Student: What are we starting from, and how does it sit?

The target, hemagglutinin from Enterobacter cloacae, possibly just one domain: MDKQLQRVKELHALYDKSNKINHLTIDGNRIDLGTEGRRYGTAKVFNSQKLTDKQIHNYAQELAGNKKLEPVGPGVFNAKLGDGSSITLRSVSKSKEETGARWTIDVRGNPDLKNLAMKFNKVEIKFK

The starting nanobody, numbered sequentially rather than by an antibody scheme: QVQLQESGGGLVQPGGSLRLSCSASGSIYRILTMGWYRQALGKQRELVANISSDGSTNYIDSVKGRFTISRDNAKNMVYLQMNSLKPEDTAVYFCNAQIVTYSGGYYYDDYWGQGTQVTVSS

A model of the two together, with the target as the first chain:
């Protein structure tokens, strides 16, 4: 099975409000949605303290598929996909002080997520 | 602070042309992808075209062959040349960019212009 497709399907199920999914499984670890996960539709914060930075980076790379995440600034990595969508992995965030997130992944313009991503055409996954 | 400023909208007859421009200004470290979205009355905002910093482009099917996106990295500008305009192209067009900013630290976000109206009618 294509890992990228699997990861996107997991995100679709997570963001579908008719589902009561409150976790992700990353590298065999159950990562639960935190109390800060009350942000509007497109941003979810996970209690992911048991994940290493490398595991979080690898998860972002799986979402990017065969396009390598490249540094585009201090603490910011980006992959542009062939369909014009993108994955951004960043350690810089205005919400870092509020959420305690070490990393944020932006999944932007993904055609399988666009009806769930609302008017900004992205979902945000924040890792404490 | 970052601002995106659109210009070039207006009223045009079917078959006509318009050129939209958008400038980005402020505390910019790097601009990644720039693009144009549109929102017709009663509809959701949709991508029209985008262009990466290396010049790679992406268009929705309904505008391919009629619209051309380009950018000037030195001036932080993006353009949308719209030819063979149709009534269904009528919408507010929004400039968008993913920007790394530096102002007491590095930040990353989407930025949006205020929109410019394009109306195609006889």
């Amino acid at each position: 099975m294509d890992k990228q497709l699997q990861r996107v399907k997991e995100l679709h199920a997570l963001y579908d409000k008719s589902n009561k999914i409150n976790h992700l499984t990353i590298d065999g670890n159950r990562i639960d949605l935190g109390t800060e996960g009350r942000r509007y539709g497109t941003a979810k914060v996970f209690n992911s303290q048991k994940l290493t930075d490398k595991q979080i980076h690898n998860y972002a790379q799986e979402l990017a598929g065969n396009k390598k995440l490249e540094p585009v600034g201090p603490g910011v990595f980006n992959a542009k996909l062939g369909d014009g969508s993108s994955i951004t992995l960043r350690s810089v965030s205005k919400s870092k002080e509020e959420t305690g997130a070490r990393w944020t992944i932006d999944v932007r313009g993904n055609p399988d997520l666009k009806n769930l991503a609302m008017k900004f055409n992205k979902v945000e996954i924040k890792f404490k | 602070q970052v601002q995106l400023q659109e210009s070039g909208g207006g009223l045009v007859q079917p078959g006509g042309s318009l050129r939209l421009s958008c400038s980005a200004s402020g505390s910019i470290y790097r601009i990644l992808t720039m693009g144009w979205y549109r929102q017709a009355l009663g509809k959701q905002r949709e991508l029209v075209a985008n262009i990466s910093s290396d010049g790679s482009t992406n268009y929705i099917d309904s505008v391919k062959g009629r619209f051309t996106i380009s950018r000037d990295n030195a001036k932080n500008m993006v353009y949308l040349q719209m030819n063979s305009l149709k009534p269904e192209d009528t919408a507010v067009y929004f400039c968008n960019a993913q920007i790394v900013t530096y102002s007491g630290g590095y930040y990353y976000d989407d930025y949006w212009g205020q929109g410019t109206q394009v109306t195609v009618s006889s």

Tutor: All structures here are computed, and every outcome comes from a model's scoring of the interface, not from measurement. The binder lies across several target strands and their adjoining loops. Its CDR1 meets the target's V72, G73, P74 and N78, while CDR2 touches K80 and G84. In CDR3, Y108 rests on the target's V76, T88, R90 and R108, and D109 and D110 form salt bridges to K122, with D110 also reaching R108.

Student: What does Y108T do in the first round?

Tutor: It is inferior by the score. Besides packing, the binder's tyrosine hydrogen-bonds to the target's T88 and R108. Threonine is probably too short to replace that here, and the variant has no reliable pose.

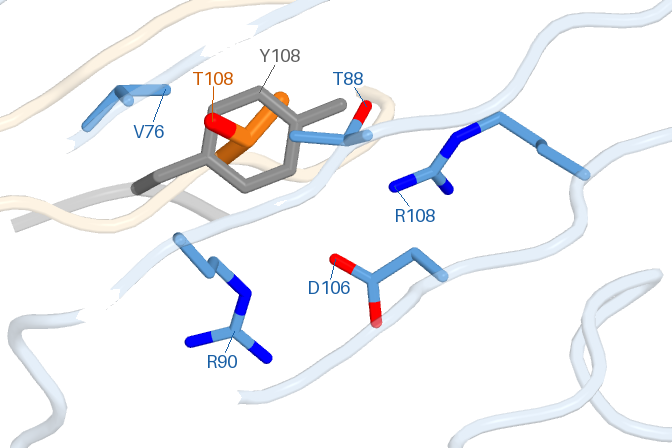
Y108T near the target's V76, T88, R90 and R108, with the old side chain gray, the new one orange and target residues blue. The close-ups each come from a single predicted structure, whose polar contacts are dashed; the text goes by what most predictions agree on, which may be fewer bonds.

Student: And its neighbor, Y107V?

Tutor: Also inferior. The tyrosine lies against the target's S93 and K94, which valine may not reach, but the new placement is too uncertain to tell.

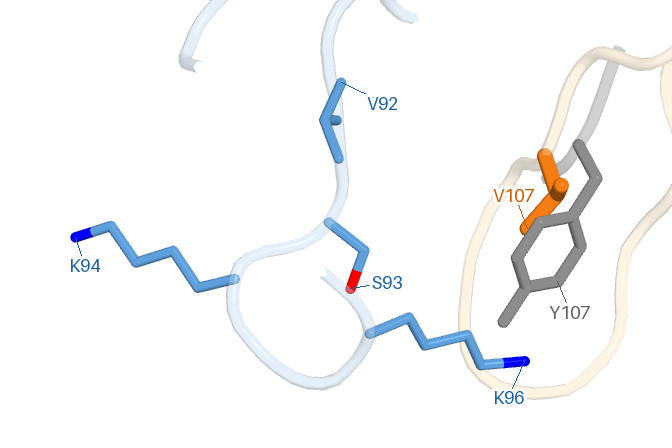
Y107V beside the target's V92, S93, K94 and K96.

Student: What about T33E, in CDR1?

Tutor: By the score, it is superior. Threonine has no steady partner, whereas the longer, negative glutamate forms a salt bridge with the target's K80. The binder's framework Y37 also gains contact with N121. The edit joins the parent sequence, our best design so far.

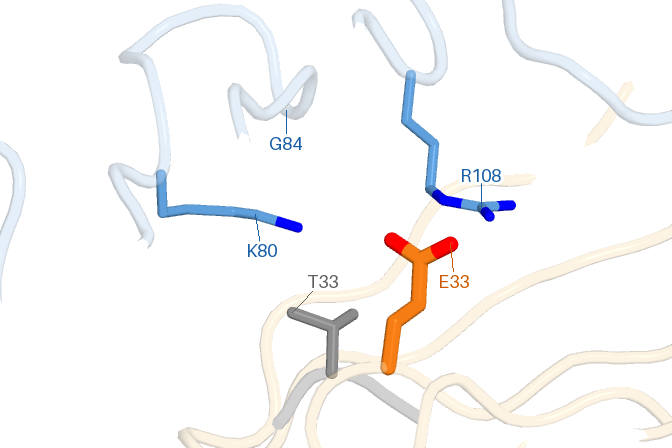
T33E with the target's K80, G84 and R108.

Student: Next door, L32P?

Tutor: Far inferior. Leucine packs against the target's V72 and N78, and with proline the model cannot settle on a pose. Proline has less reach and restricts the backbone, and either could matter.

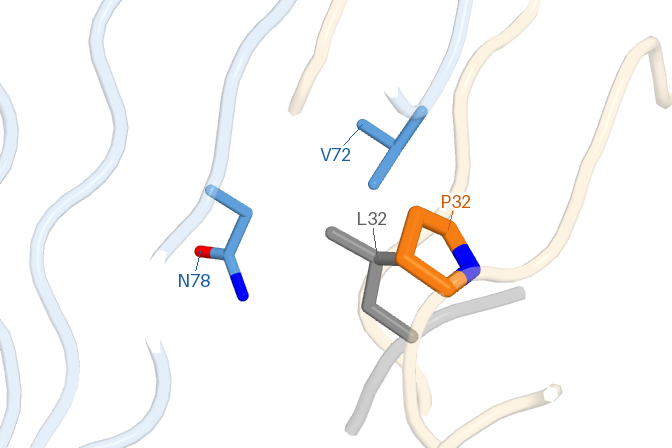
L32P beside the target's V72 and N78.

Student: How does S52F+Y108T fare?

Tutor: The pair is superior by the score and enters the parent sequence. In CDR2, S52 only grazes the target's K80, while phenylalanine spreads over K80, G84 and S86. The binder's T108 keeps only R90 of the tyrosine's partners. Meanwhile its E33 switches from K80 to the target's R108, N96 hydrogen-bonds to that arginine, and Q98 hydrogen-bonds to T88.

Y108T alone was inferior on an earlier parent sequence, so it is tempting to credit the phenylalanine. But S52F is never tested alone, and the smaller threonine may make room for the new polar contacts.

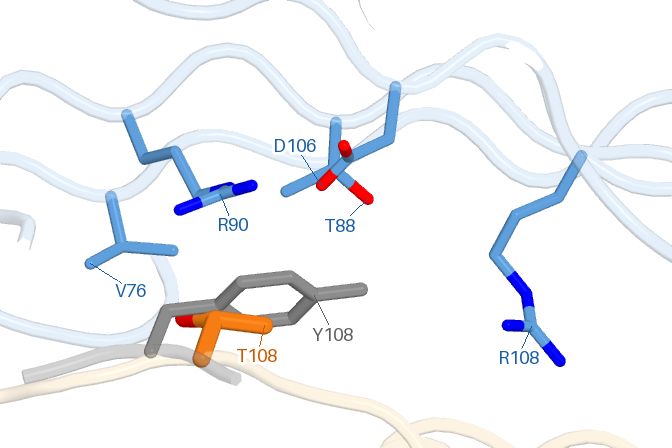
Y108T, one edit of the pair, with the target's V76, T88, R90, D106 and R108.

Student: What happens with V100R, in CDR3?

Tutor: It falls far below the parent sequence by the score. Valine lightly touches the target's V72 and V76. A long, charged arginine probably suits that nonpolar patch poorly, though it yields no dependable pose to inspect.

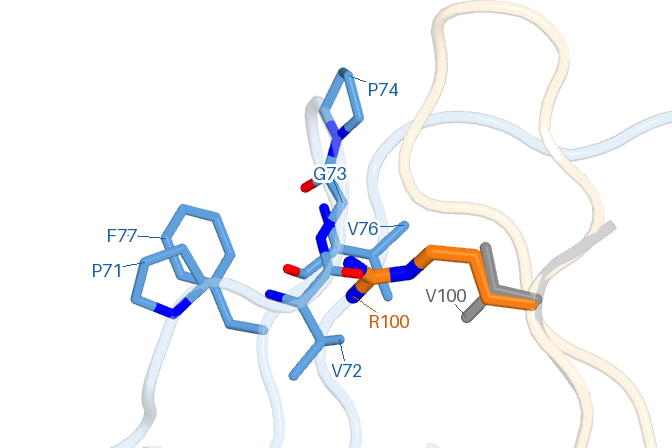
V100R laid onto the earlier design's pose, near the target's V72, G73, P74 and V76.

Student: And N58L, in CDR2?

Tutor: That is far inferior too. Asparagine sits against the target's G84, and the leucine variant cannot be placed with confidence. Glycine leaves its backbone exposed, which may favor a polar neighbor.

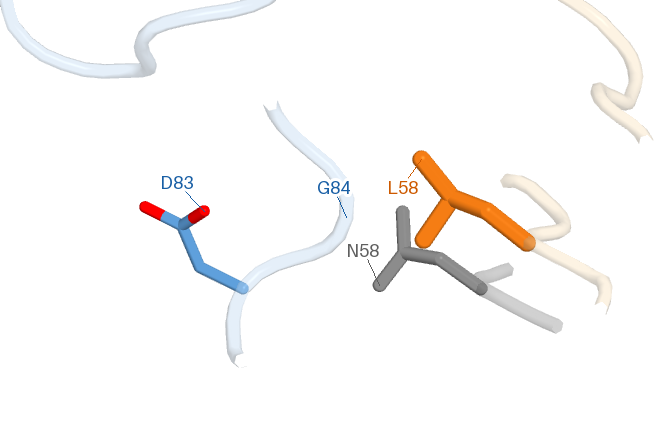
N58L beside the target's D83 and G84.

Student: Back in CDR3, Y106L?

Tutor: The score rates it inferior. Both side chains pack against the target's P74, and the binder's Y29 even gains contact with G73, so the contacts don't explain the drop. Aromatic rings often stack well on proline, which may be what leucine lacks.

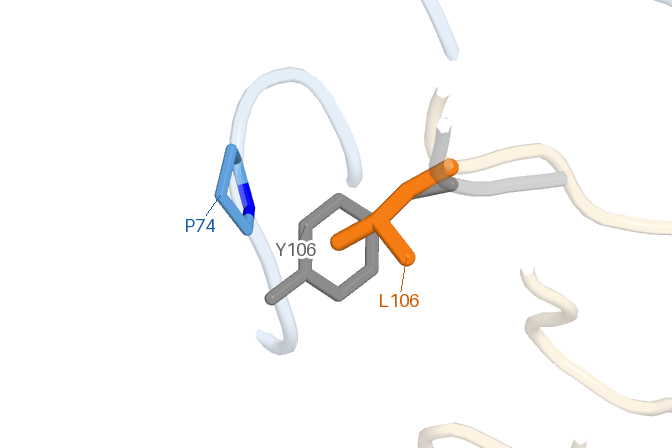
Y106L against the target's P74.

Student: How about V100T?

Tutor: Inferior by the score. Threonine has valine's shape with a hydroxyl replacing one methyl. It still brushes the target's V76 but loses V72, suggesting that this spot prefers a nonpolar side chain.

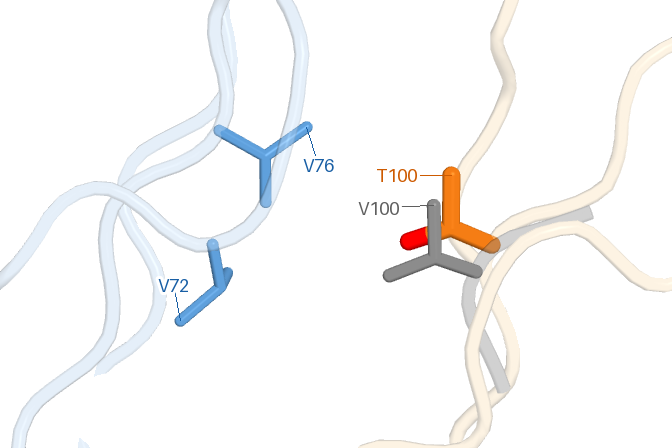
V100T near the target's V72 and V76.

Student: What does Y29A do to CDR1?

Tutor: It gives an inferior design. In this parent sequence the tyrosine only skims the target's V72 and G73, and alanine makes no lasting contact. Even that light touch may count, or the ring may support its own loop.

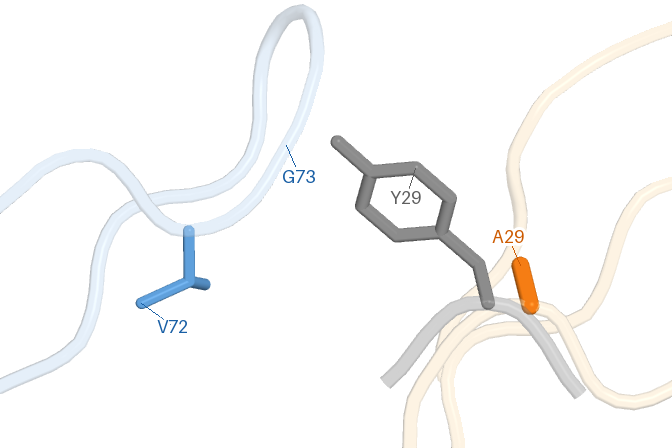
Y29A near the target's V72 and G73.

Student: And S53L+Y106R together?

Tutor: Far inferior by the score. In CDR2, leucine loses serine's faint contact with the target's K80. Arginine stays on P74 and adds a hydrogen bond to its backbone. Elsewhere the binder's Y29 gains G73, but F52 loses S86 and D110 loses a hydrogen bond to N121. Neither edit can be blamed separately.

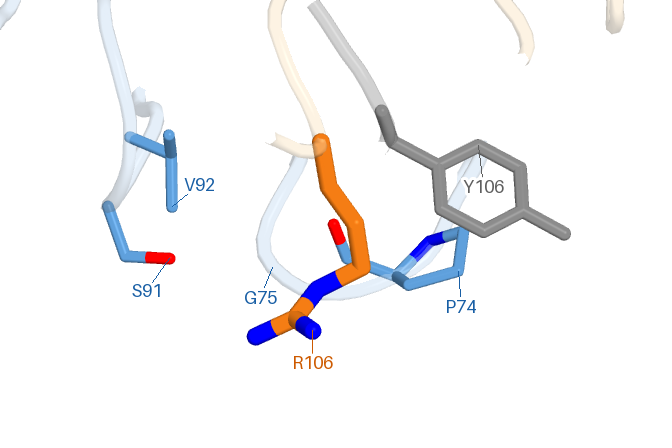
Y106R, one edit of the pair, with the target's P74, G75, S91 and V92.

Student: What comes of V100I?

Tutor: This one is superior by the score and is carried into the parent sequence. One extra carbon turns valine's glancing contact with the target's V72 and V76 into proper packing. Taken with arginine and threonine, that suggests a small hydrophobic patch that valine underfills.

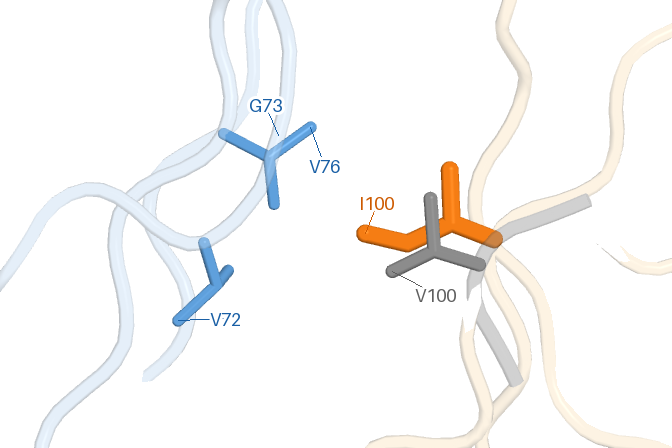
V100I with the target's V72, G73 and V76.

Student: Then D54W, in CDR2?

Tutor: The score puts it far below the parent sequence. Aspartate just reaches the target's K80, and tryptophan leaves the pose unresolved. Losing a negative charge near lysine could be responsible, as could the added bulk.

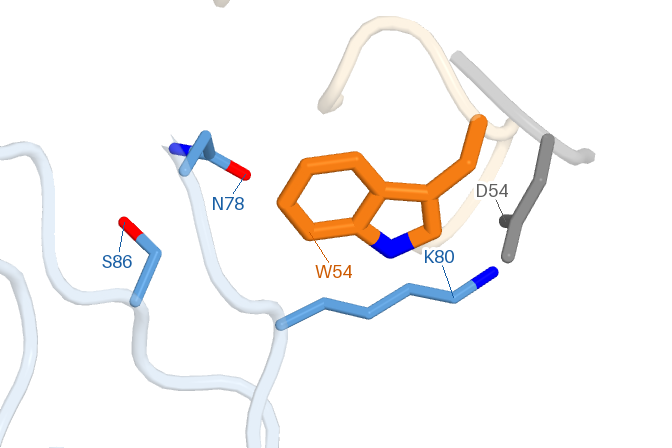
D54W near the target's N78, K80 and S86.

Student: What about S53Q+N58T?

Tutor: The combination is far inferior. Glutamine gives up serine's slight contact with the target's K80, while threonine stays on G84. However, the binder's N50 loses its hydrogen bond to the G84 backbone, F52 slips off G84, and Q98 leaves the target's R108. New hydrogen bonds from E33 to S86 and Q98 to D106 apparently don't compensate. The two edits' effects cannot be separated.

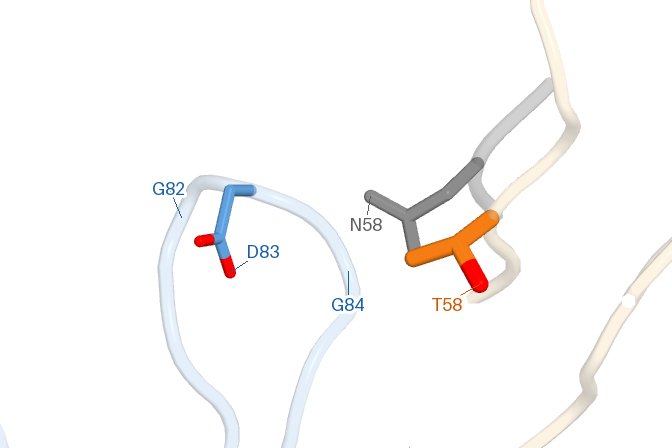
N58T, one edit of the pair, beside the target's G82, D83 and G84.

Student: And N58S by itself?

Tutor: Far inferior by the score. Where asparagine packs against the target's G84, serine merely grazes D83 and G84. Since leucine also fares badly, neither polarity nor size alone seems enough, and the site may need asparagine's combination of both.

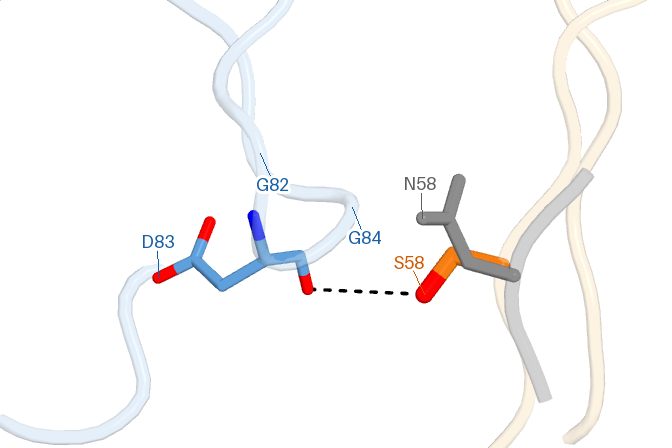
N58S beside the target's G82, D83 and G84.

Student: How does L32A turn out?

Tutor: It is far inferior to the parent sequence. Alanine still contacts the target's V72. The binder's F52 loses G84, yet E33 gains a hydrogen bond to S86, D54 a salt bridge to K80, and Q98 contact with T88, so the contacts alone don't explain it. With proline also faring poorly, leucine's bulk may help seat the loop.

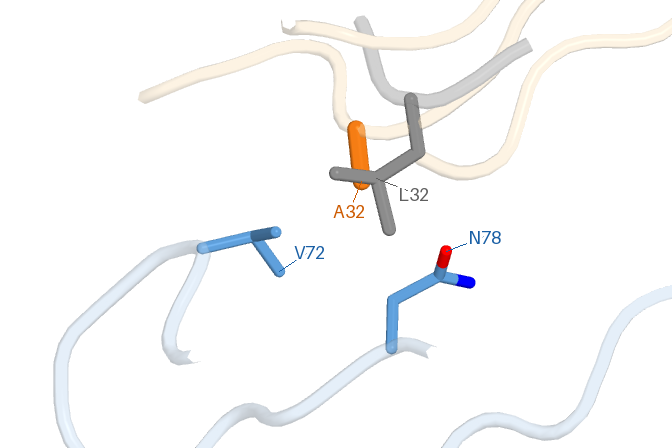
L32A beside the target's V72 and N78.

Student: Which design is best overall?

Tutor: The one carrying T33E+S52F+V100I+Y108T. It is far superior to the start by the score, and its interface is predicted with confidence.

Its sequence: QVQLQESGGGLVQPGGSLRLSCSASGSIYRILEMGWYRQALGKQRELVANIFSDGSTNYIDSVKGRFTISRDNAKNMVYLQMNSLKPEDTAVYFCNAQIITYSGGYYTDDYWGQGTQVTVSS

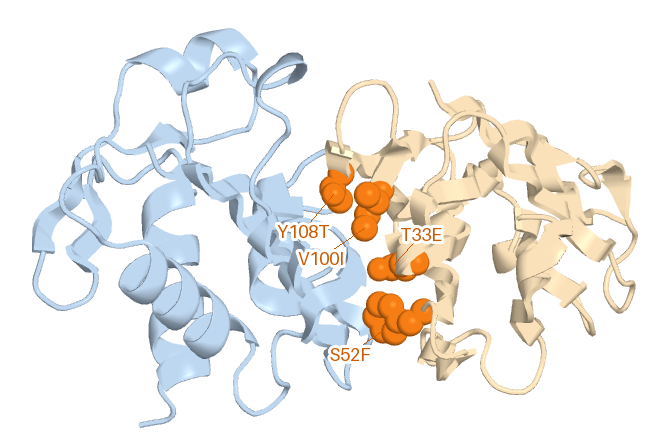
The whole final complex, with the target pale blue, the binder pale orange and side chains that differ from the start as orange spheres.

Student: So what does this target want from a binder?

Tutor: The predictions favor nonpolar cover for the target's V72 and V76, with the binder's L32 on the first and I100 on both, and tyrosines at 29 and 106 against P74. Y107 lies on the target's V92. Around K80, G84 and S86 they favor the broad ring of F52, accepted together with T108 on the target's R90, while N50 and N58 hold G84.

The target's basic residues take acidic partners in the model: E33 and D110 for R108, and D109 and D110 for K122, although D109 also sits near the like-charged E124. Hydrogen bonds from the binder's N96 to R108, Q98 to T88, Y37 to N121 and R30 to the V72 backbone complete the interface.

The predictions disfavor polar or charged side chains at binder position 100, shrinking L32, swapping tyrosines 29, 106 or 107 for smaller residues, tryptophan at 54, and every tested replacement of N58. Larger residues at 53 appear only in inferior pairs, so the case against them is less certain.